# Side-chain changes in a minibinder against a DUF4935 domain-containing protein

The site on this DUF4935 domain-containing protein posed a mixed chemical problem. Its methionines, leucines and aromatic rings lay among polar and charged groups, so a binder had to cover oily surface without stranding hydrogen-bonding groups away from water.

Target sequence: MKAYLDNNIFIDIEDNSLTIEDLIKNVDSNLQVFYYSASHLQEANEIKGETQEIIIERLLNRFHTISKVTNDNYLYLDLHSNDLLKIKEKPSIVYETINQVPFAQNTMKSMANLANEEQKEAFRNLLDIDMLRINNYNPVEVIEHINSKSELMGGFTLVELIENAIGFHPQGKDFGLHNRIAGIFELLDMIGYWKDKFNEKSNYARLWDSSHTYFSSSCDYFISNDKRTRNKAKVVFEIYGIKTKVVSSKGLD

Starting minibinder: DIVEKIEELLEKFQEEFEELEEKLQEKFGNEGIVRIFLRILYYLEVDYVVKILESLWEEERRR

Co-folded model of the target and the binder:
């Protein structure tokens, strides 16, 4: 049994509020392998501290925790082969790759901030979304709810919206499942399904949640203590027939 | 140079993004639908750039 861990699981293990034995006990006694991806190191690059020495100490602790929990079992997308590859790599080495292009991170943060909360609220009002009920839908129900609004969306269902957006995208011929998942996560937030609280950080942090969901699709379990992420991941997995089980560190749906 | 390649991709998308808005408005004629497509397109580009960056750096490091 293989599991992919959301970033908050590594944080809880680092803080001694959770153990690997807890995961095996609560989720599945046959769990043997845990994975990480570059997305965890993207989030590690956001670590704050009062001094550079504190930041470095927290980074080193994070690298150590990821390495210890996963035995350096690293998942990455090879765009050349379009395959998910399972290799051994130290978190510190993956972080060096991420840290070499700080201008790209600033650009990506700026691009993510163009999707502000006021525009999303206007969109939900346009579609007459019932914000009191939207989070009560299970995955099938939220898909059907979005699709019931197709007349207000130019005749498009959820999947048709994503596929048409890809068709208009200048790079769309190179897109795969990971891009589709990123688009669906943003669409779900736009309609208000388990939407993130507004702040500048959450607007681009959703990219990492969708990446974690993508990488977890190659595992038996996706373990996350973020209910918003788990519920969006279940919708994605319903859409694409992905069998990965989505649970908390307590083994709860 | 990977940095220059990423900068070129972002600049090209930005130029094409303005044209995309016009094309979408002409095709659908509904500002709400155009906004949906533009937001999805934007996030698709960000994810694409991130994955390219991760892939290219890993490839160079492993050669």
């Amino acid at each position: 049994m293989k599991a992919y861990l959301d970033n908050n699981i590594f944080i809880d293990i680092e803080d001694n509020s959770l153990t690997i034995e807890d995961l095996i006990k609560n989720v599945d006694s046959n769990l043997q392998v845990f994975y990480y991806s570059a997305s965890h190191l993207q989030e590690a690059n956001e670590i704050k501290g009062e001094t550079q020495e504190i930041i470095i100490e927290r980074l080193l602790n994070r690298f150590h925790t990821i390495s210890k929990v996963t035995n350096d079992n690293y998942l990455y997308l090879d765009l050349h082969s379009n395959d998910l590859l399972k290799i051994k790599e130290k978190p510190s080495i993956v972080y060096e790759t991420i840290n070499q292009v700080p201008f790209a991170q600033n650009t990506m943060k700026s691009m993510a901030n163009l999707a502000n909360e006021e525009q999303k609220e206007a969109f939900r009002n346009l579609l007459d979304i019932d914000m009191l009920r939207i989070n009560n839908y299970n995955p099938v129900e939220v898909i059907e709810h979005i699709n019931s609004k197709s007349e207000l969306m130019g005749g498009f269902t959820l999947v048709e919206l994503i596929e048409n957006a890809i068709g208009f995208h200048p790079q769309g011929k190179d897109f795969g499942l990971h891009n589709r998942i990123a688009g669906i996560f943003e669409l779900l937030d736009m309609i208000g399904y388990w939407k993130d609280k507004f702040n500048e950080k959450s607007n681009y942090a959703r990219l990492w949640d969708s990446s974690h969901t993508y990488f977890s699709s190659s595992c038996d379990y996706f373990i996350s203590n973020d209910k918003r992420t788990r519920n969006k991941a279940k919708v994605v997995f319903e859409i694409y027939g992905i069998k990965t089980k989505v649970v908390s560190s307590k083994g709860l749906d | 140079d990977i940095v220059e390649k990423i900068e070129e991709l972002l600049e090209k998308f930005q130029e094409e993004f303005e044209e995309l808005e016009e094309k979408l408005q002409e095709k659908f004629g509904n500002e709400g639908i155009v906004r949906i497509f533009l937001r999805i397109l934007y996030y698709l580009e960000v994810d694409y750039v991130v994955k390219i960056l991760e892939s290219l750096w890993e490839e160079e490091r492993r050669r």

Nothing was measured at the bench; all structures and outcomes were computed predictions. The binder had two helices, with the second making most of the contacts. Each variant was built from, and compared with, the template, meaning the best design up to that point.

## Y42→R

Binder Y42, on helix 2, rested against target M111 and L114. When it came to Y42→R, predicted binding got worse. Arginine kept both neighbours, but binder E45 lost its hydrogen bond to target H169. A charge probably suited this nonpolar patch poorly.

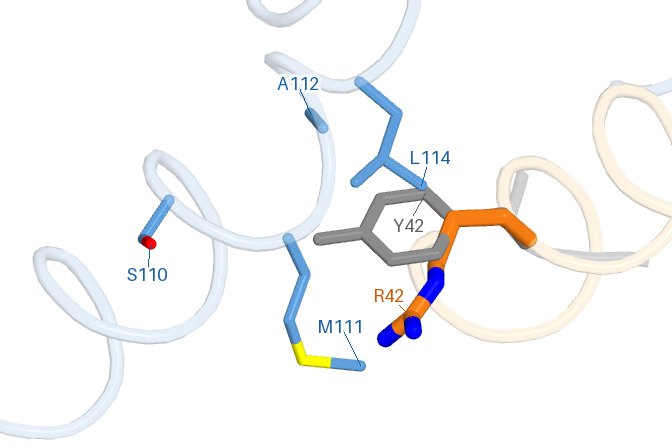
Y42→R, with the old side chain in gray, the new in orange, and target residues including M111 and L114 in blue. In every panel, a dashed line is a polar contact in that particular model; the text follows the consensus of the predictions, so the two can differ.

## E45→I

Binder E45, on helix 2, hydrogen-bonded to target H169. Versus the template, E45→I was predicted to be the weaker binder. Isoleucine still touched the histidine but had no polar group to bond with it, a likely cost. Binder F13 and E16 also came away from target P170.

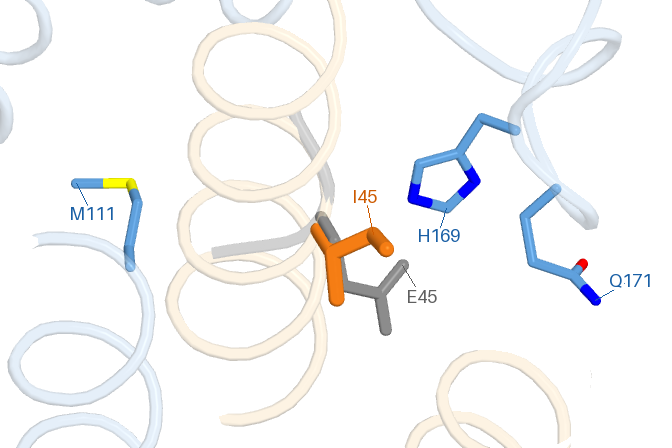
E45→I beside target M111, H169 and Q171.

## V50→A

Binder V50, on helix 2, leaned on target W208. In this binder, V50→A left predicted binding about the same, and valine was retained. Alanine still reached the tryptophan, suggesting that a small side chain sufficed.

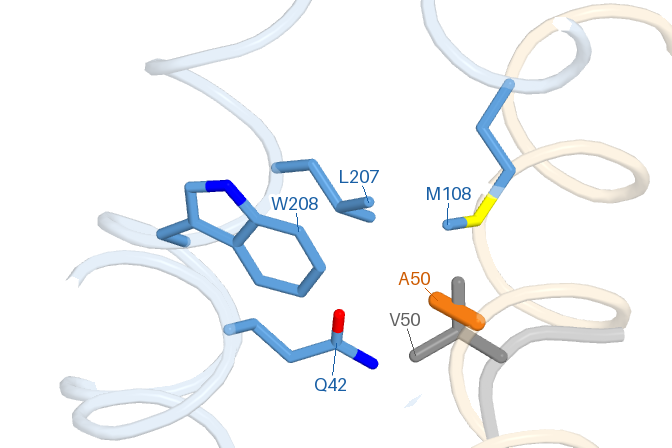
V50→A beside target M108, L207 and W208.

## Y48→L

Binder Y48, on helix 2, lay against target Q171 and F175. With Y48→L, modelled binding got worse. Leucine touched the same residues, so the contacts alone did not explain the loss; a flat ring may have fitted better.

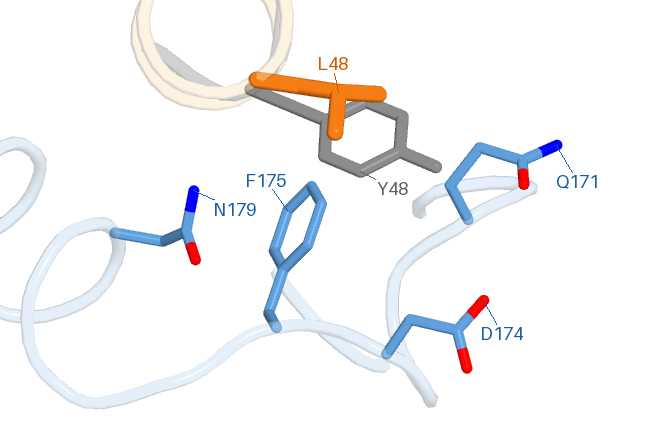
Y48→L beside target Q171 and F175.

## Y48→V

The same tyrosine, next to target Q171 and F175, became valine. Against the template, this variant was predicted to bind far more weakly. No reliable pose emerged. Valine's short reach and modest helix propensity were possible causes.

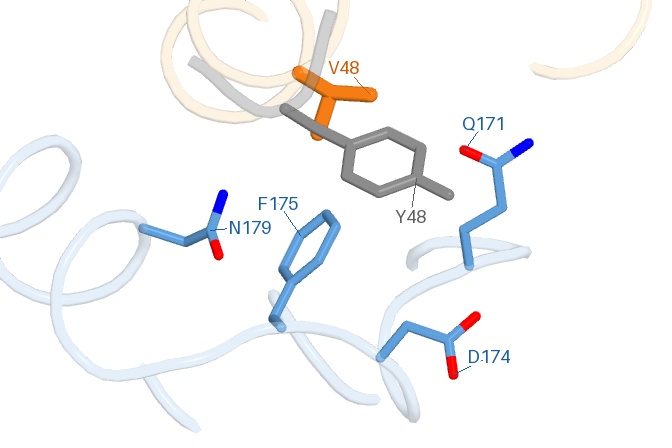
Y48→V with target Q171, D174 and F175.

## F13→M

Binder F13, on helix 1, covered target H169 and P170. F13→M reduced predicted binding. Methionine met target M111 instead, which apparently did not make up for leaving the histidine and proline loop.

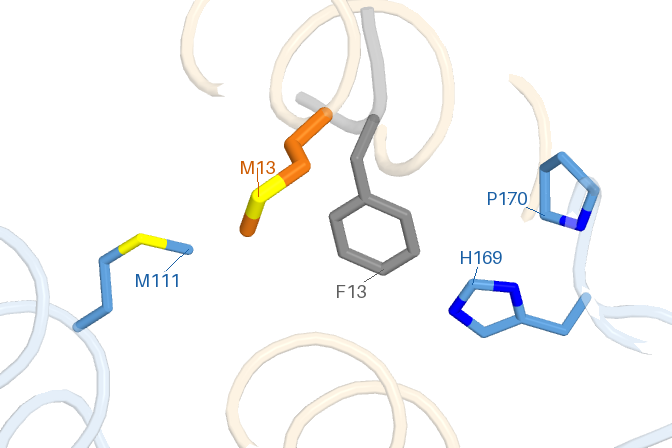
F13→M among target M111, H169 and P170.

## S55→F

Binder S55, late in helix 2, touched only target L79. When it came to S55→F, predicted binding got better, and this variant became the template. Phenylalanine spread across target Y76, D78, L79 and H80, probably burying strand and loop surface that serine was too small to cover.

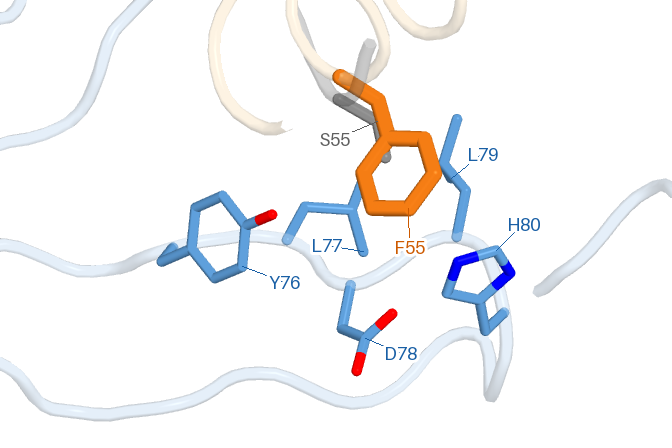
S55→F beside target Y76, D78, L79 and H80.

## F28→A/F55→E

Binder F28, on helix 1, contacted target G154 and F156, while F55 covered the patch around target L79. Versus the template, F28→A/F55→E was predicted to be a far weaker binder. Its placement was too uncertain to read contacts. Losing aromatic cover at separate patches was a plausible cause, though neither change was isolated.

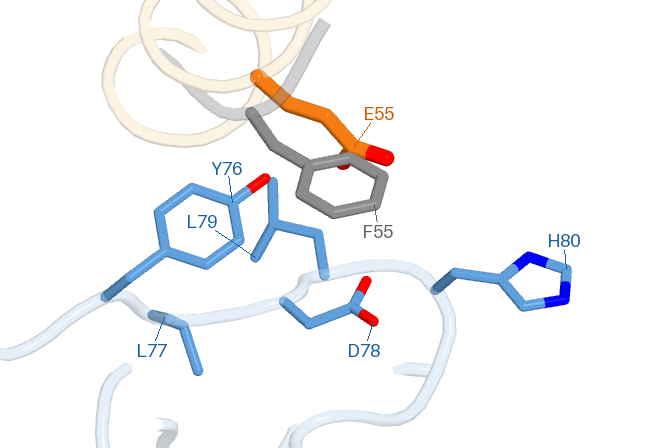
F55→E with target Y76, D78, L79 and H80.

## L41→F/R61→Y

On helix 2, binder L41 nestled against target A165, F168 and H169, and R61 formed a salt bridge with target E89. In this binder, L41→F/R61→Y sharply reduced predicted binding. Phenylalanine sat on target H169 and P170, and tyrosine on target I93 and T97. A poorly fitting ring, the missing salt bridge or both could have been responsible.

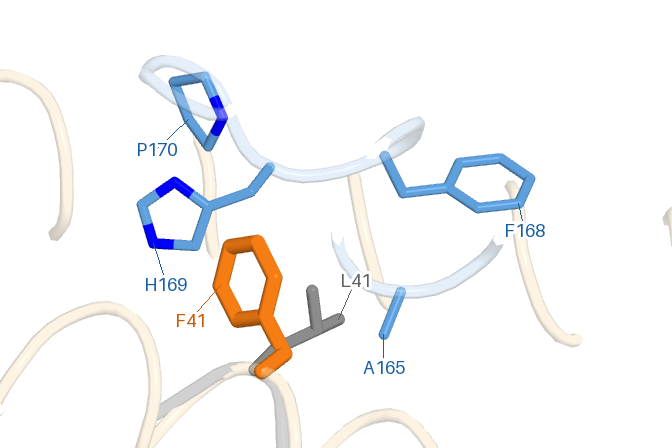
L41→F beside target A165, F168, H169 and P170.

## V3→R/F55→Y

Binder V3, early in helix 1, touched target F103, and F55 lay over the patch around target L79. With V3→R/F55→Y, computed binding got worse. Tyrosine kept the patch and hydrogen-bonded to target D78, but binder E59 lost its bond to target H80, and arginine only grazed F103. Either loss might have outweighed the new bond.

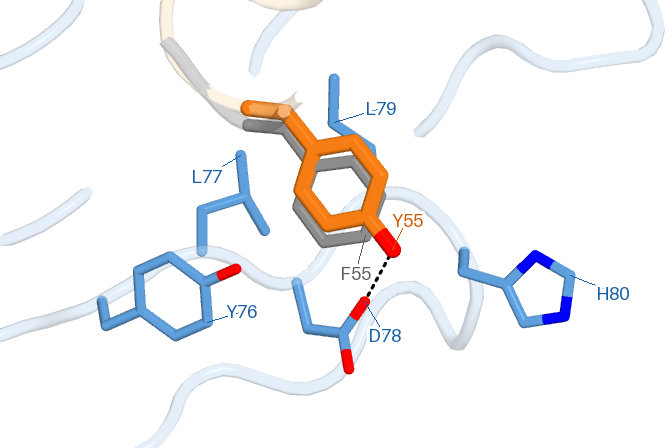
F55→Y beside target Y76, D78 and H80.

## I36→F/Y42→M

On helix 2, binder I36 touched target F123 and M190, while Y42 lay along target T107, S110, M111 and L114. Versus the template, I36→F/Y42→M was predicted to be the stronger binder, and both changes joined F55 in the new template. F36 kept isoleucine's partners and also reached target M153, L161 and L187; M42 held M111 and L114. Fuller packing of the hydrophobic pocket was an attractive explanation, but the credit belonged to the pair.

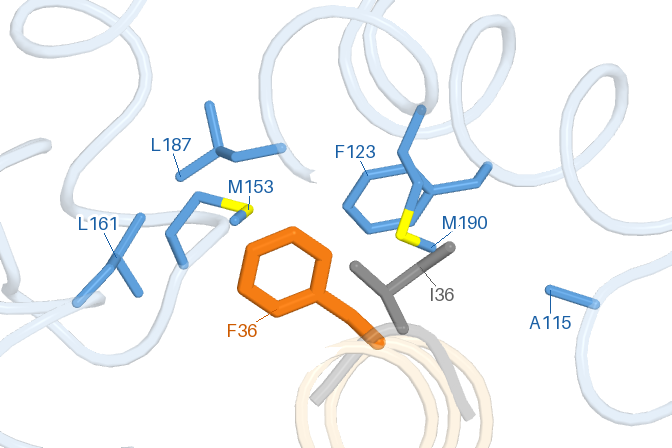
I36→F among target F123, M153, L161, L187 and M190.

## F28→Y/Y43→A

Binder F28 touched target G154 and F156. Binder Y43, on helix 2, contacted target A182, E186 and L207, hydrogen-bonding to the L207 backbone. Together, F28→Y/Y43→A reduced predicted binding. Y28 left G154 and bonded to target N164, while A43 kept only E186. Binder F36 also lost target M153, so looser packing may have contributed.

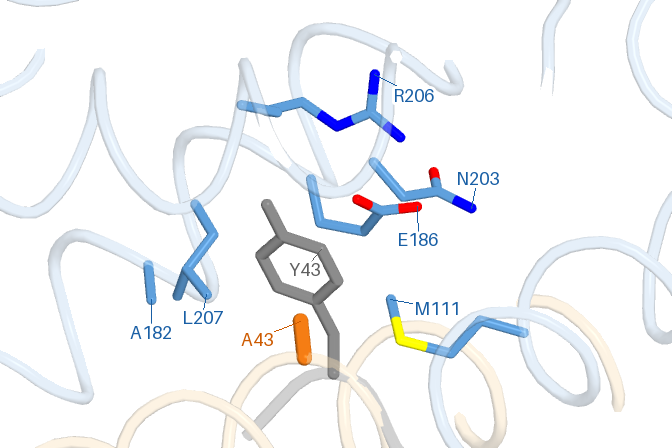
Y43→A beside target A182, E186 and L207.

## K23→R/M42→R

Binder K23, on helix 1, skimmed target F168, and M42 rested on target M111 and L114. When it came to K23→R/M42→R, predicted binding got much worse. Both arginines kept those neighbours, but binder L41 lost its backbone hydrogen bond to target H169. Given Y42→R, charge at position 42 was the likelier culprit.

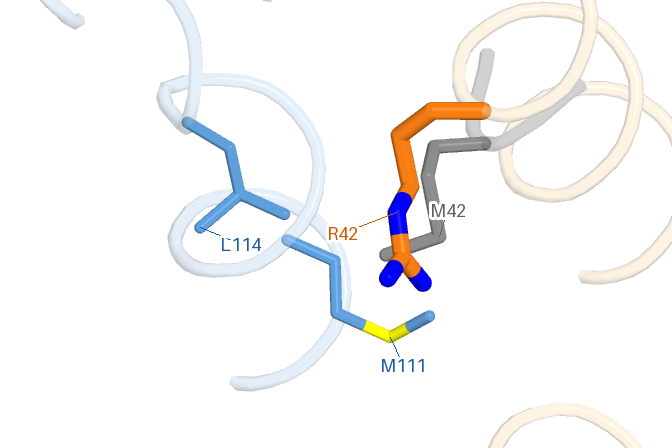
M42→R beside target M111 and L114.

## L44→A/W57→L

On helix 2, binder L44 met target F175 and N179, and W57 met target T97. Against the template, L44→A/W57→L was expected to bind more weakly. Alanine kept its partners and added a backbone bond to N179, while leucine shifted to target I98, Q100 and V101. The smaller side chains probably buried less surface.

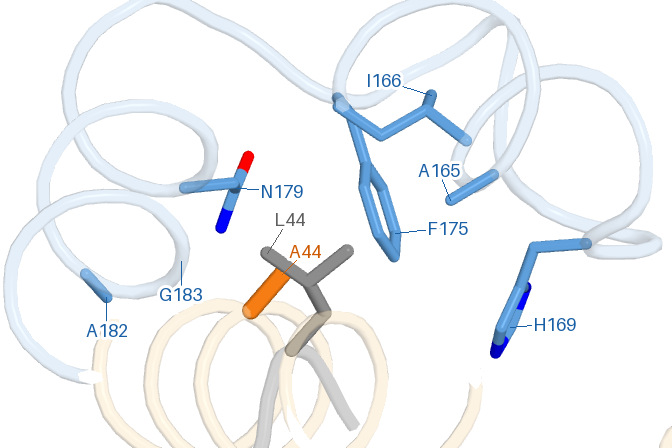
L44→A beside target F175 and N179.

## I6→V/Y43→A

Binder I6, on helix 1, had no consistent target contact, whereas Y43 engaged target A182, E186 and L207. In this binder, I6→V/Y43→A did not appreciably alter predicted binding, and the template stood. Valine brushed target F103, and alanine again kept only E186. Y43 thus seemed dispensable, pointing tentatively to F28→Y in the earlier pairing.

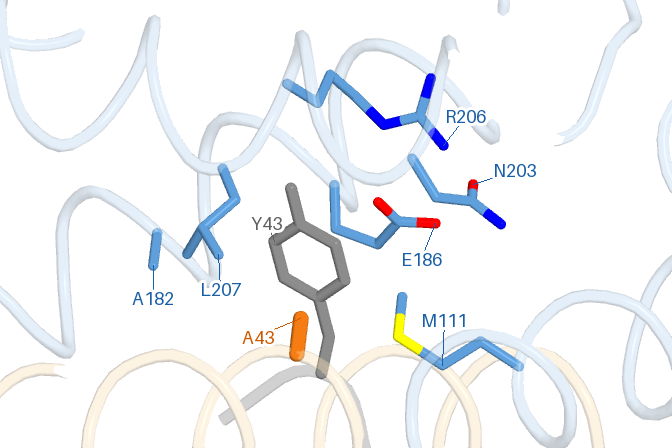
Y43→A with target A182, E186 and L207.

## Y48→K

Binder Y48 now contacted target Q171, D174 and F175. With Y48→K, predicted binding got much worse. Lysine hydrogen-bonded to Q171 and still touched F175, but binder L41 and E45 lost their backbone bonds to target H169. The cost of partly burying a charge may have contributed.

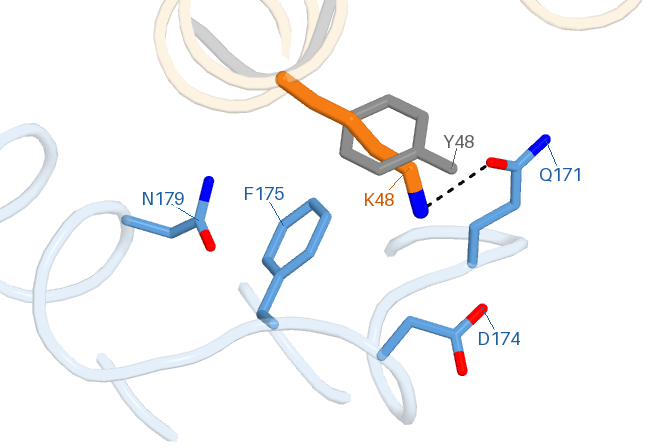
Y48→K beside target Q171, D174 and F175.

## K27→H/Y48→Q

Binder K27, on helix 1, lay on target F168, and Y48 on target Q171, D174 and F175. Versus the template, K27→H/Y48→Q was predicted to bind about equally well and was not carried forward. Histidine kept F168, while glutamine kept F175 and hydrogen-bonded to target H178 and N179. Those bonds may have compensated for the ring, although histidine could also have helped.

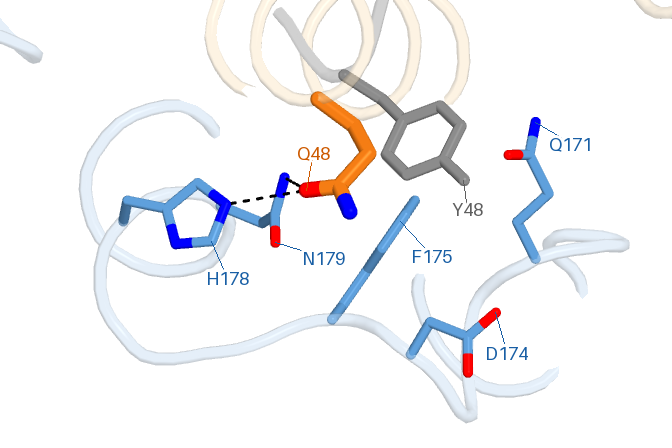
Y48→Q beside target F175, H178 and N179.

## K27→Q/L38→Y

Binder K27 touched target F168, while L38, on helix 2, made no lasting target contact. In this binder, K27→Q/L38→Y greatly reduced predicted binding. Glutamine still met F168 and tyrosine found no steady partner, so local contacts offered no explanation. Binder E7 lost target F103, and F13 lost target H169 and P170, hinting that helix 1 had shifted.

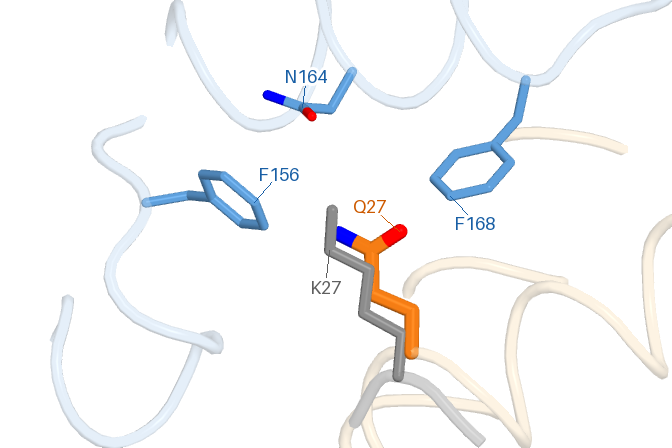
K27→Q beside target F156, N164 and F168.

## The final design and what the target favored

The best design carried I36→F/Y42→M/S55→F. It was predicted to bind far better than the starting design, with a confidently modelled interface.

Final sequence: DIVEKIEELLEKFQEEFEELEEKLQEKFGNEGIVRFFLRILMYLEVDYVVKILEFLWEEERRR

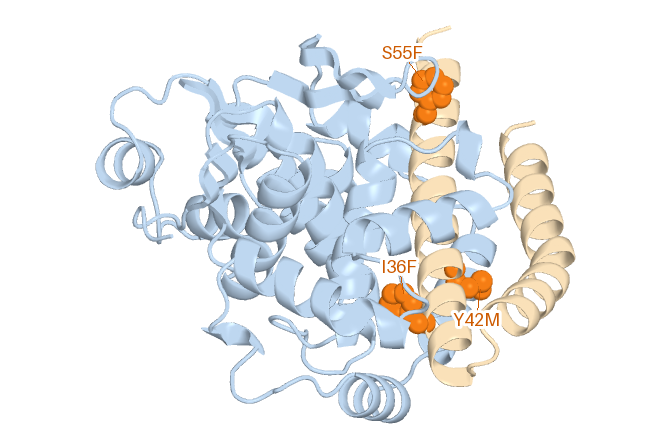
The final complex, with the target in pale blue, the binder in pale orange and the side chains changed from the start as orange spheres.

The predictions favored nonpolar bulk where the target had surface to cover. The clearest case was phenylalanine at binder position 55, spanning target Y76 and D78 to H80. Phenylalanine at 36, in the pocket lined by target F123, L161 and M190, was favored together with methionine at 42, against target M111 and L114.

Between these patches, the models preferred binder F13 and a hydrogen-bonding E45 at target H169. Binder position 48, beside target F175, suited tyrosine, with glutamine tolerated in one pairing. Paired changes gave less direct support for keeping binder F28, L38, L41, L44, W57 and the R61 salt bridge, whereas positions 43 and 50 appeared to accept alanine.

The predictions argued against arginine at binder position 42, against leucine, valine or lysine at 48, and against removing the rings at 28 and 55 together. A new hydrogen bond was no assurance of a predicted gain, since several variants that formed one fared worse.